Point mutations in a nanobody designed against a GGDEF domain-containing protein

The target was a GGDEF domain-containing protein from Pseudomonadota, possibly a single domain of it: MAGEPGGTLRDITQRKQLEEEVQQLAFYDPLTQLPNRRLLNDRLSQTLARARRAQSRMALMFIDLDKFKAINDQHGHEAGDWVLQTVAQRIKSCLRASDTAARVGGDEFLVILPDIQSSEDALAVAEKIRMELQQPFVSPNQLLLHASSSIGVAIYPDHANTEQDLLRLGDRAMYRAKTLGGNAALLCALNGEPQDTD

The starting nanobody, numbered sequentially like the target rather than by an antibody scheme, was: QVQLQESGGGLVQAGGSLRLSCAASGTTSSLLRSGWYRQAPGKEREFVAAINEYGIIKYADSVKGRFTISRDNAKNTVYLQMNSLKPEDTAVYYCAVDHFSNLDSDEYDYWGQGTQVTVSS

Predicted structure:
Amino acid sequence: MAGEPGGTLRDITQRKQLEEEVQQLAFYDPLTQLPNRRLLNDRLSQTLARARRAQSRMALMFIDLDKFKAINDQHGHEAGDWVLQTVAQRIKSCLRASDTAARVGGDEFLVILPDIQSSEDALAVAEKIRMELQQPFVSPNQLLLHASSSIGVAIYPDHANTEQDLLRLGDRAMYRAKTLGGNAALLCALNGEPQDTD
Amino acid sequence: QVQLQESGGGLVQAGGSLRLSCAASGTTSSLLRSGWYRQAPGKEREFVAAINEYGIIKYADSVKGRFTISRDNAKNTVYLQMNSLKPEDTAVYYCAVDHFSNLDSDEYDYWGQGTQVTVSS
Repeated sequence: MAGEPGGTLRDITQRKQLEEEVQQLAFYDPLTQLPNRRLLNDRLSQTLARARRAQSRMALMFIDLDKFKAINDQHGHEAGDWVLQTVAQRIKSCLRASDTAARVGGDEFLVILPDIQSSEDALAVAEKIRMELQQPFVSPNQLLLHASSSIGVAIYPDHANTEQDLLRLGDRAMYRAKTLGGNAALLCALNGEPQDTD
Repeated sequence: QVQLQESGGGLVQAGGSLRLSCAASGTTSSLLRSGWYRQAPGKEREFVAAINEYGIIKYADSVKGRFTISRDNAKNTVYLQMNSLKPEDTAVYYCAVDHFSNLDSDEYDYWGQGTQVTVSS
């Protein structure tokens, strides 16, 4: 009887399940099931490399929830978690299968749009997301919650030529949306390096 | 890649002061926030302070009014001035940095190796 040199079928299945659980924890946010920061960074590198080879455009989008701390403070952590899960679902509903949405921290999400035609197309997707996140949140516990988002968009090659600059310029555009009062989606400034004085 | 070097730890009497430094080297031009965390023996790592590129600062409640975070952009160095130290502040202090400006996340891309702070009573 050929053996069990590392296991039966059941043992092999358990090892594969454990390996999948490790991959899930390593690459996905447990609350929203979106890619985490590590997987986002990997996808960003791959997408940028592909865009360089194809001489095509890609977009990186930063999404921050306005006043999310207030939701947690007023309604508790469970309500905030439900809002984050709903935000993740609404963001995904605006995206294609080839796009990536990730949760990279508390109330911050990133979106990668490969193979876009123009900066206007990327901004249109950002506006769709902003409008979806502006819709009321009706929790299972009968809470009616309101939120909005501040969104920054950076485009390769229009705005940035490196991964690091896409990250920096997209974050800056999102921050500018916040300082202008939130509930806005902005493209970053063109390929300039002037000091940002806000 | 980014490398972090903490310094300034040591032994100090209760009520004393220390200033920690964290120097960043490597590809630092896109770093947008810096934070300090600490871990006492047998406890979980906990947040202490963070600062971002826009000058927004966040402190843990336990250190507010006693600790001050600051940054020297020319030196790519973040500081933690710790005043009125208590034995409860004894821990290994870790510097952390990454490419995001949001201070509500405790997930960072790069971590230092830590510097010991010991506050004797």

Every effect described here rests on the score of a predicted interface, so structures and outcomes alike were computed, not measured.

The first mutant carried Ser101Asp in CDR3. The starting nanobody had no reliable placement on the target, so no contacts could be assigned to Ser101. The mutant scored below the start. Its placement was also uncertain, leaving no structural explanation, and the start remained the working design.

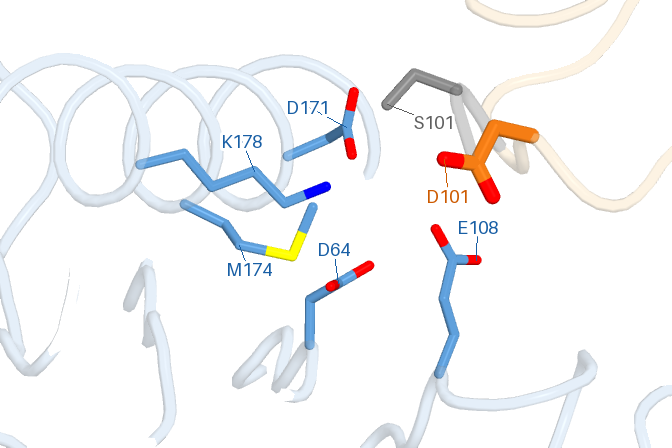
Ser101Asp near target Asp64, Glu108 and Asp171, with the old side chain in gray, the new one in orange and target residues in blue. In every panel, a dashed line is a polar contact in that particular model; the description keeps to bonds found in a majority of the models.

Asn102His changed the neighbouring CDR3 residue, whose partners were likewise unknown. Predicted binding was reduced. The histidine mutant did not settle into a dependable pose, and it was dropped.

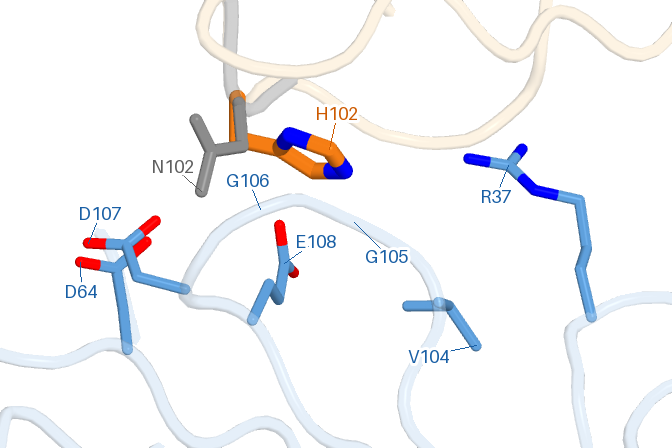
Asn102His with target Arg37, Asp64 and the stretch from Val104 to Glu108.

In CDR2, Tyr54Ser replaced a large aromatic residue of undefined contacts with a small polar one. The modelled interface deteriorated. The binding mode stayed unresolved, and the tyrosine was retained.

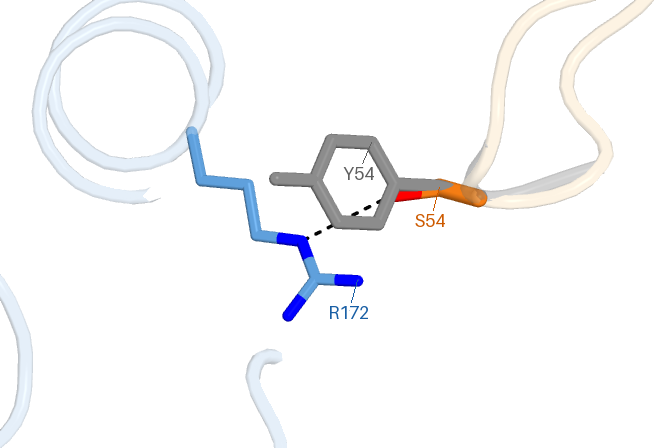
Tyr54Ser near target Arg172, with the old binder laid onto the new pose.

Tyr108Gln removed an aromatic ring from CDR3, again at a position without established partners. This mutant was inferior by the score and was set aside. No trustworthy contacts emerged to explain the result.

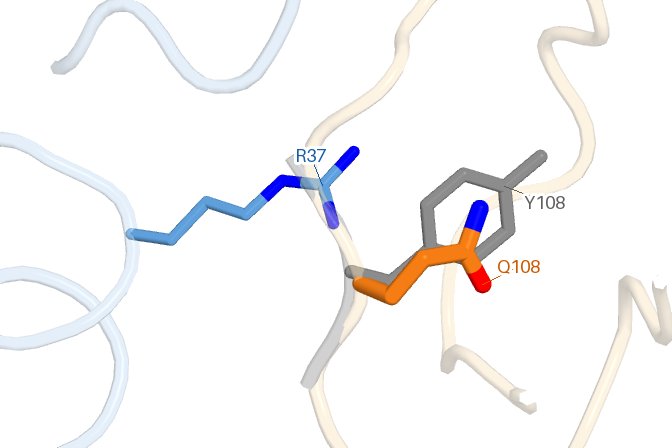
Tyr108Gln with target Arg37.

Tyr54Phe took only the hydroxyl from the CDR2 tyrosine, whose contacts were still undefined. The mutation was predicted to be harmful. The nanobody remained without a clear position on the target, and the working design stood.

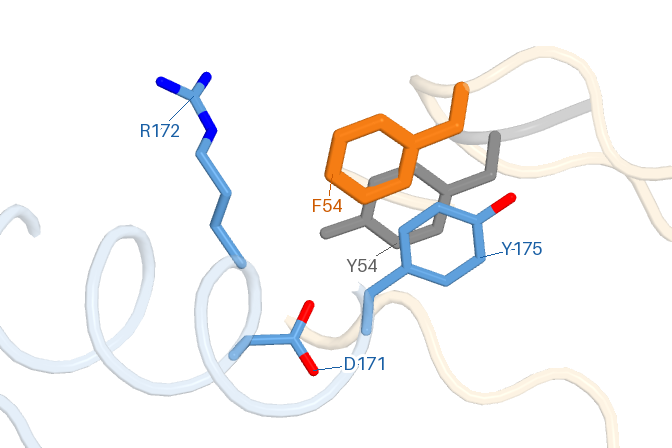
Tyr54Phe with target Asp171, Arg172 and Tyr175.

Tyr54His put a smaller, nitrogen-containing ring at the same unplaced position. The modelled interface improved, and this mutant became the working design. A defined pose now appeared, in which His54 formed a hydrogen bond with target Asp171 and rested against target Tyr175. Histidine probably suited this helical patch because it offered a ring and a nearby hydrogen-bond donor together. Serine lacks the ring, phenylalanine lacks the donor, and tyrosine holds its donor farther out.

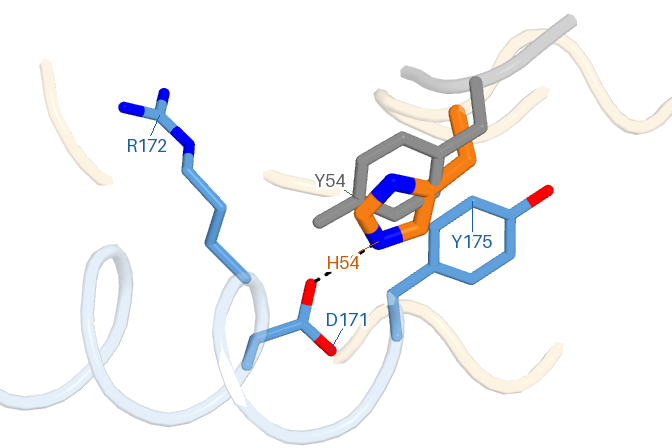
Tyr54His with target Asp171, Arg172 and Tyr175.

Asp109Glu lengthened a CDR3 side chain that formed a salt bridge with target Arg37. Predicted binding was essentially unchanged. Glu109 only grazed the arginine, which suggested that this salt bridge was not decisive by itself. Asp109 was kept.

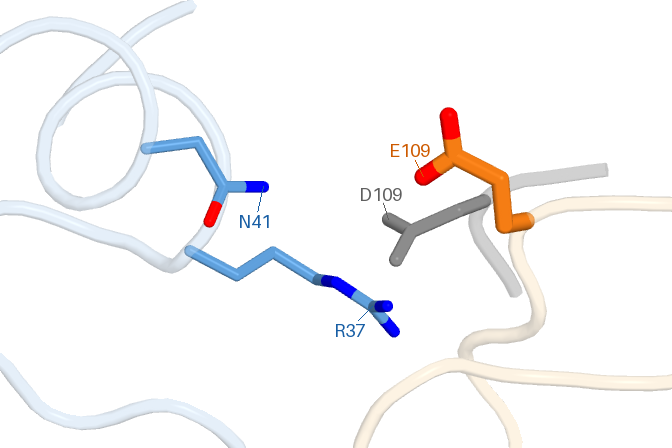
Asp109Glu with target Arg37 and Asn41.

Phe100Val shrank a CDR3 residue that lay against target Arg37, Val104 and Leu110. The mutant scored far below the working design and was discarded. The defined pose was lost. Valine was probably too short to cover the hydrophobic strand residues and the arginine side chain as the ring had, implying that this position anchored the loop.

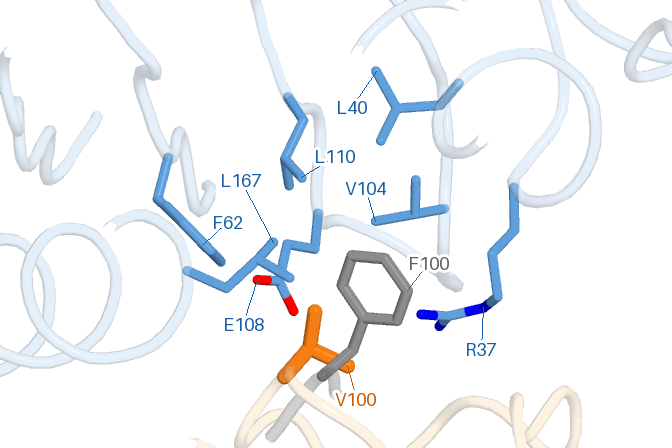
Phe100Val with target Arg37, Phe62, Val104, Leu110 and Leu167.

In CDR1, Ser30Tyr enlarged a residue that sat against target Gln164. The modelled interface deteriorated sharply, and the nanobody could no longer be placed reliably. There may have been too little room for an aromatic ring beside the target helix. Ser30 stayed.

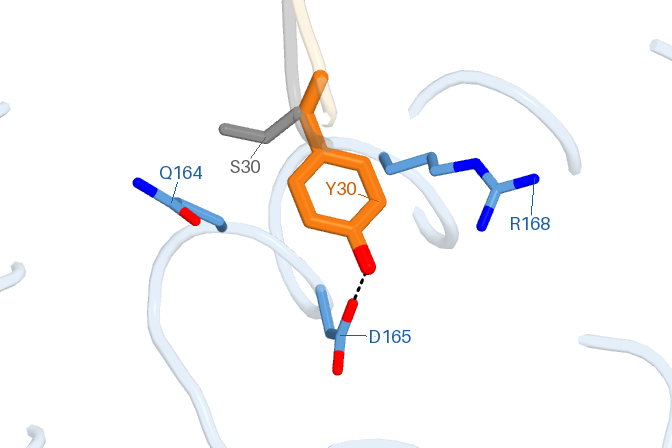
Ser30Tyr with target Gln164, Asp165 and Arg168.

Ile56Glu introduced a charge in CDR2, where the isoleucine leaned on target Tyr175. Predicted binding was improved, and the mutation joined His54 in the working design. Glu56 made only marginal contact with Tyr175, so its direct contacts did not explain the gain. A carboxylate may have suited the positive charge of target Arg172 and Lys178 on the same helix.

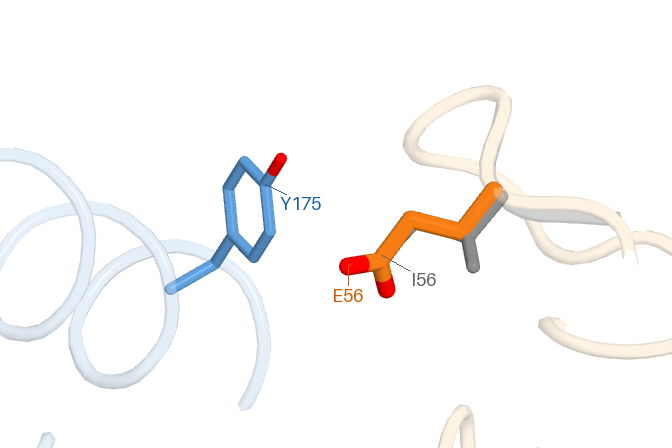
Ile56Glu with target Tyr175.

Arg33Tyr replaced a CDR1 arginine that lay close to the like charge of target Arg37. The mutation was predicted to be very harmful and was not adopted. Although it removed an apparent repulsion, no dependable pose remained. The target contacts did not account for this; Arg33 may have supported the nanobody's acidic CDR3, or tyrosine may simply have fitted poorly.

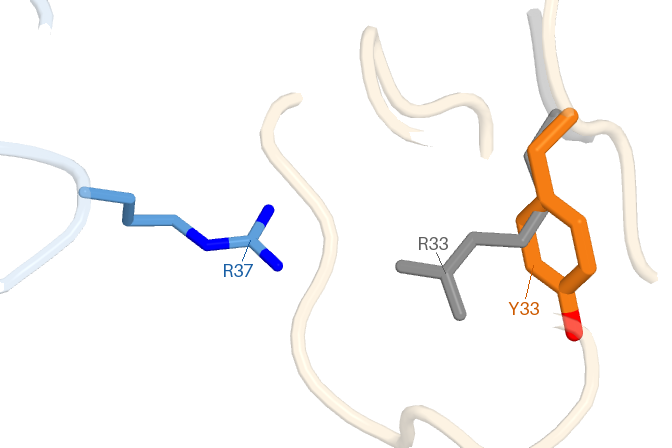
Arg33Tyr with target Arg37.

Thr27Ile exchanged a CDR1 residue touching target Gln164 for a larger, nonpolar one. The mutant was inferior by the score, and Thr27 was retained. Ile27 had no consistent target contact. In addition, nanobody Ser30 parted from target Gln164 and Leu167, and nanobody Glu107 lost a salt bridge with target Arg37. The spread of these losses suggested a small shift in how the loops sat.

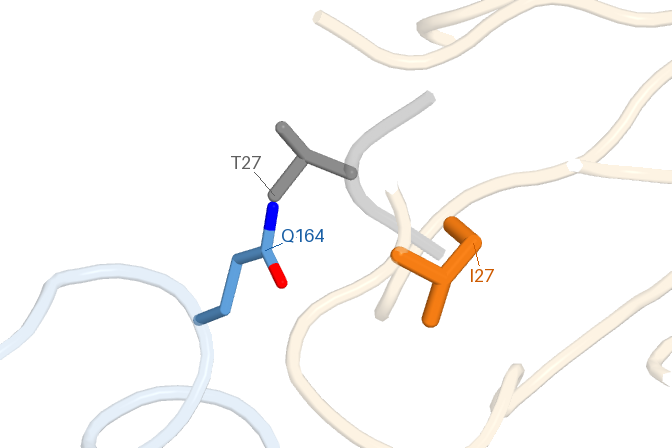
Thr27Ile with target Gln164.

Ser105Asp added a negative charge to CDR3, where the serine lay against target Gly105. The mutant scored below the working design and was dropped. Asp105 kept the glycine contact and gained a salt bridge with target Arg37, while nanobody Phe100 reached target Leu167. However, nanobody Glu107 lost its own bridge to Arg37, and nanobody Asp104 came near the like charge of target Asp107. In CDR1, Thr27 left target Gln164 and Ser30 left target Leu167. The new salt bridge thus seemed to replace an existing one, at a cost elsewhere.

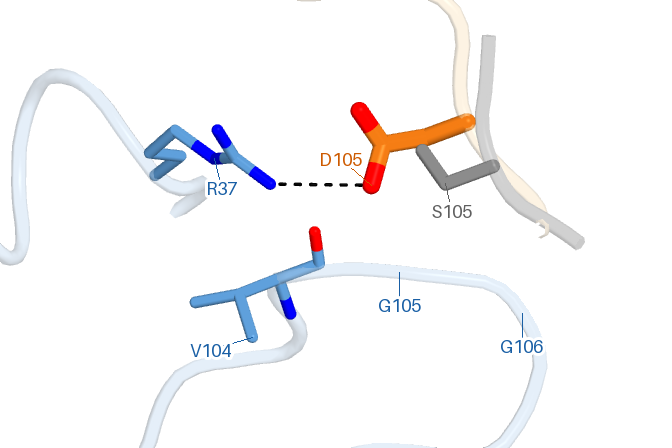
Ser105Asp with target Arg37, Val104, Gly105 and Gly106.

Phe100Tyr added a hydroxyl to the CDR3 ring, which in the working design contacted target Arg37, Phe62, Val104 and Leu110. The mutant was superior by the score and became the working design. Tyr100 gave up Phe62 but kept the other contacts, reached target Leu167 and formed a hydrogen bond with target Asn41. Nanobody Asn102 gained hydrogen bonds to target Glu108 and the backbone of target Gly105, and nanobody His99 moved from target Leu167 to Gln164. The contacts of Thr27 with target Gln164 and of Ser30 with target Leu167 were lost. Tyrosine probably preserved the hydrophobic coverage that valine could not, while adding a polar attachment at the edge of the patch.

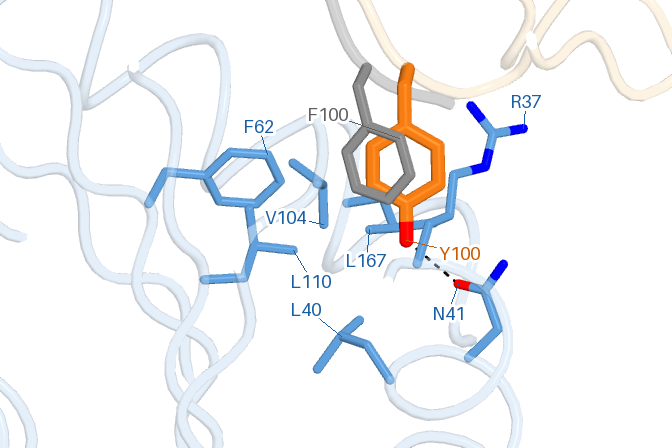
Phe100Tyr with target Arg37, Asn41, Phe62, Val104, Leu110 and Leu167.

His54Glu replaced the CDR2 histidine that hydrogen-bonded to target Asp171 and rested on target Tyr175. Predicted binding was greatly reduced, and His54 was kept. The mutant had no well-defined pose. Glutamate offered neither a ring nor a donor and would have faced the negative charge of Asp171, consistent with the other substitutions at this position.

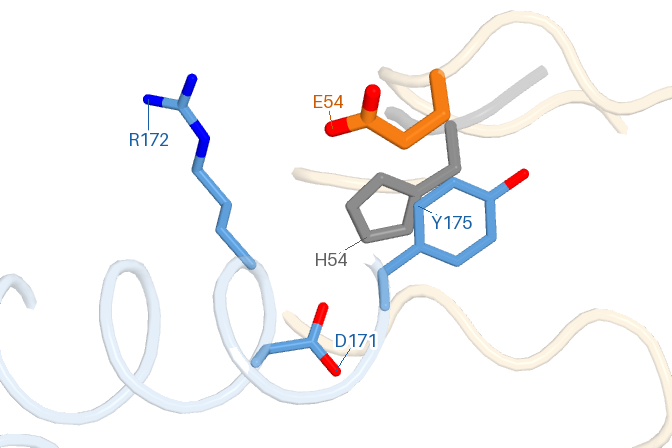
His54Glu with target Asp171, Arg172 and Tyr175.

The best design overall carried Tyr54His, Ile56Glu and Phe100Tyr. It scored far above the start, and its interface was predicted with moderate confidence. Its sequence was: QVQLQESGGGLVQAGGSLRLSCAASGTTSSLLRSGWYRQAPGKEREFVAAINEHGEIKYADSVKGRFTISRDNAKNTVYLQMNSLKPEDTAVYYCAVDHYSNLDSDEYDYWGQGTQVTVSS

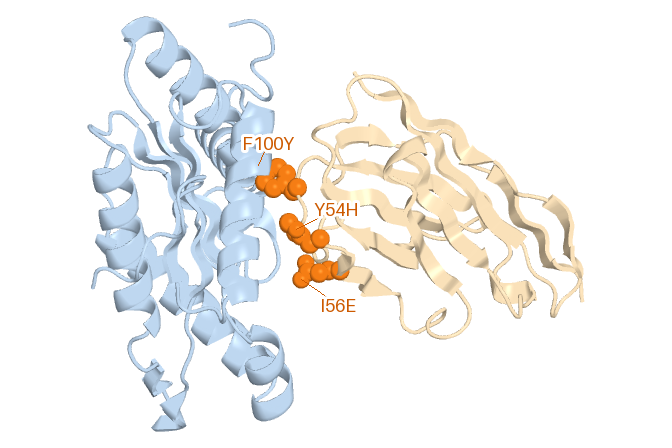
The final complex, with the target in pale blue, the binder in pale orange and the side chains that differ from the start as orange spheres.

Taken together, the predictions favored an aromatic residue at nanobody position 100, covering target Arg37, Val104 and Leu110, and preferably a tyrosine able to bond to target Asn41. At position 54 they favored histidine over every alternative tried, pairing a donor for target Asp171 with a ring for target Tyr175. They also preferred glutamate to isoleucine at position 56, which in the final model formed a salt bridge with target Lys178.

Around these positions, the final model matched basic target residues with nanobody acids: Glu53 with Arg172, and Asp98 and Asp109 with Arg37. Acidic target residues were met by neutral donors, Asp171 by Ser101 and Glu108 by Asn102. Of these supporting residues, only 101, 102 and 109 were varied, and glutamate at 109 was predicted to be harmless. The predictions argued against a small side chain at 100, larger ones at 27 and 30, tyrosine in place of Arg33, glutamine in place of Tyr108 and histidine in place of Asn102. They also disfavored acids at 54, 101 and 105, so added negative charge appeared useful only where a free basic partner lay within reach.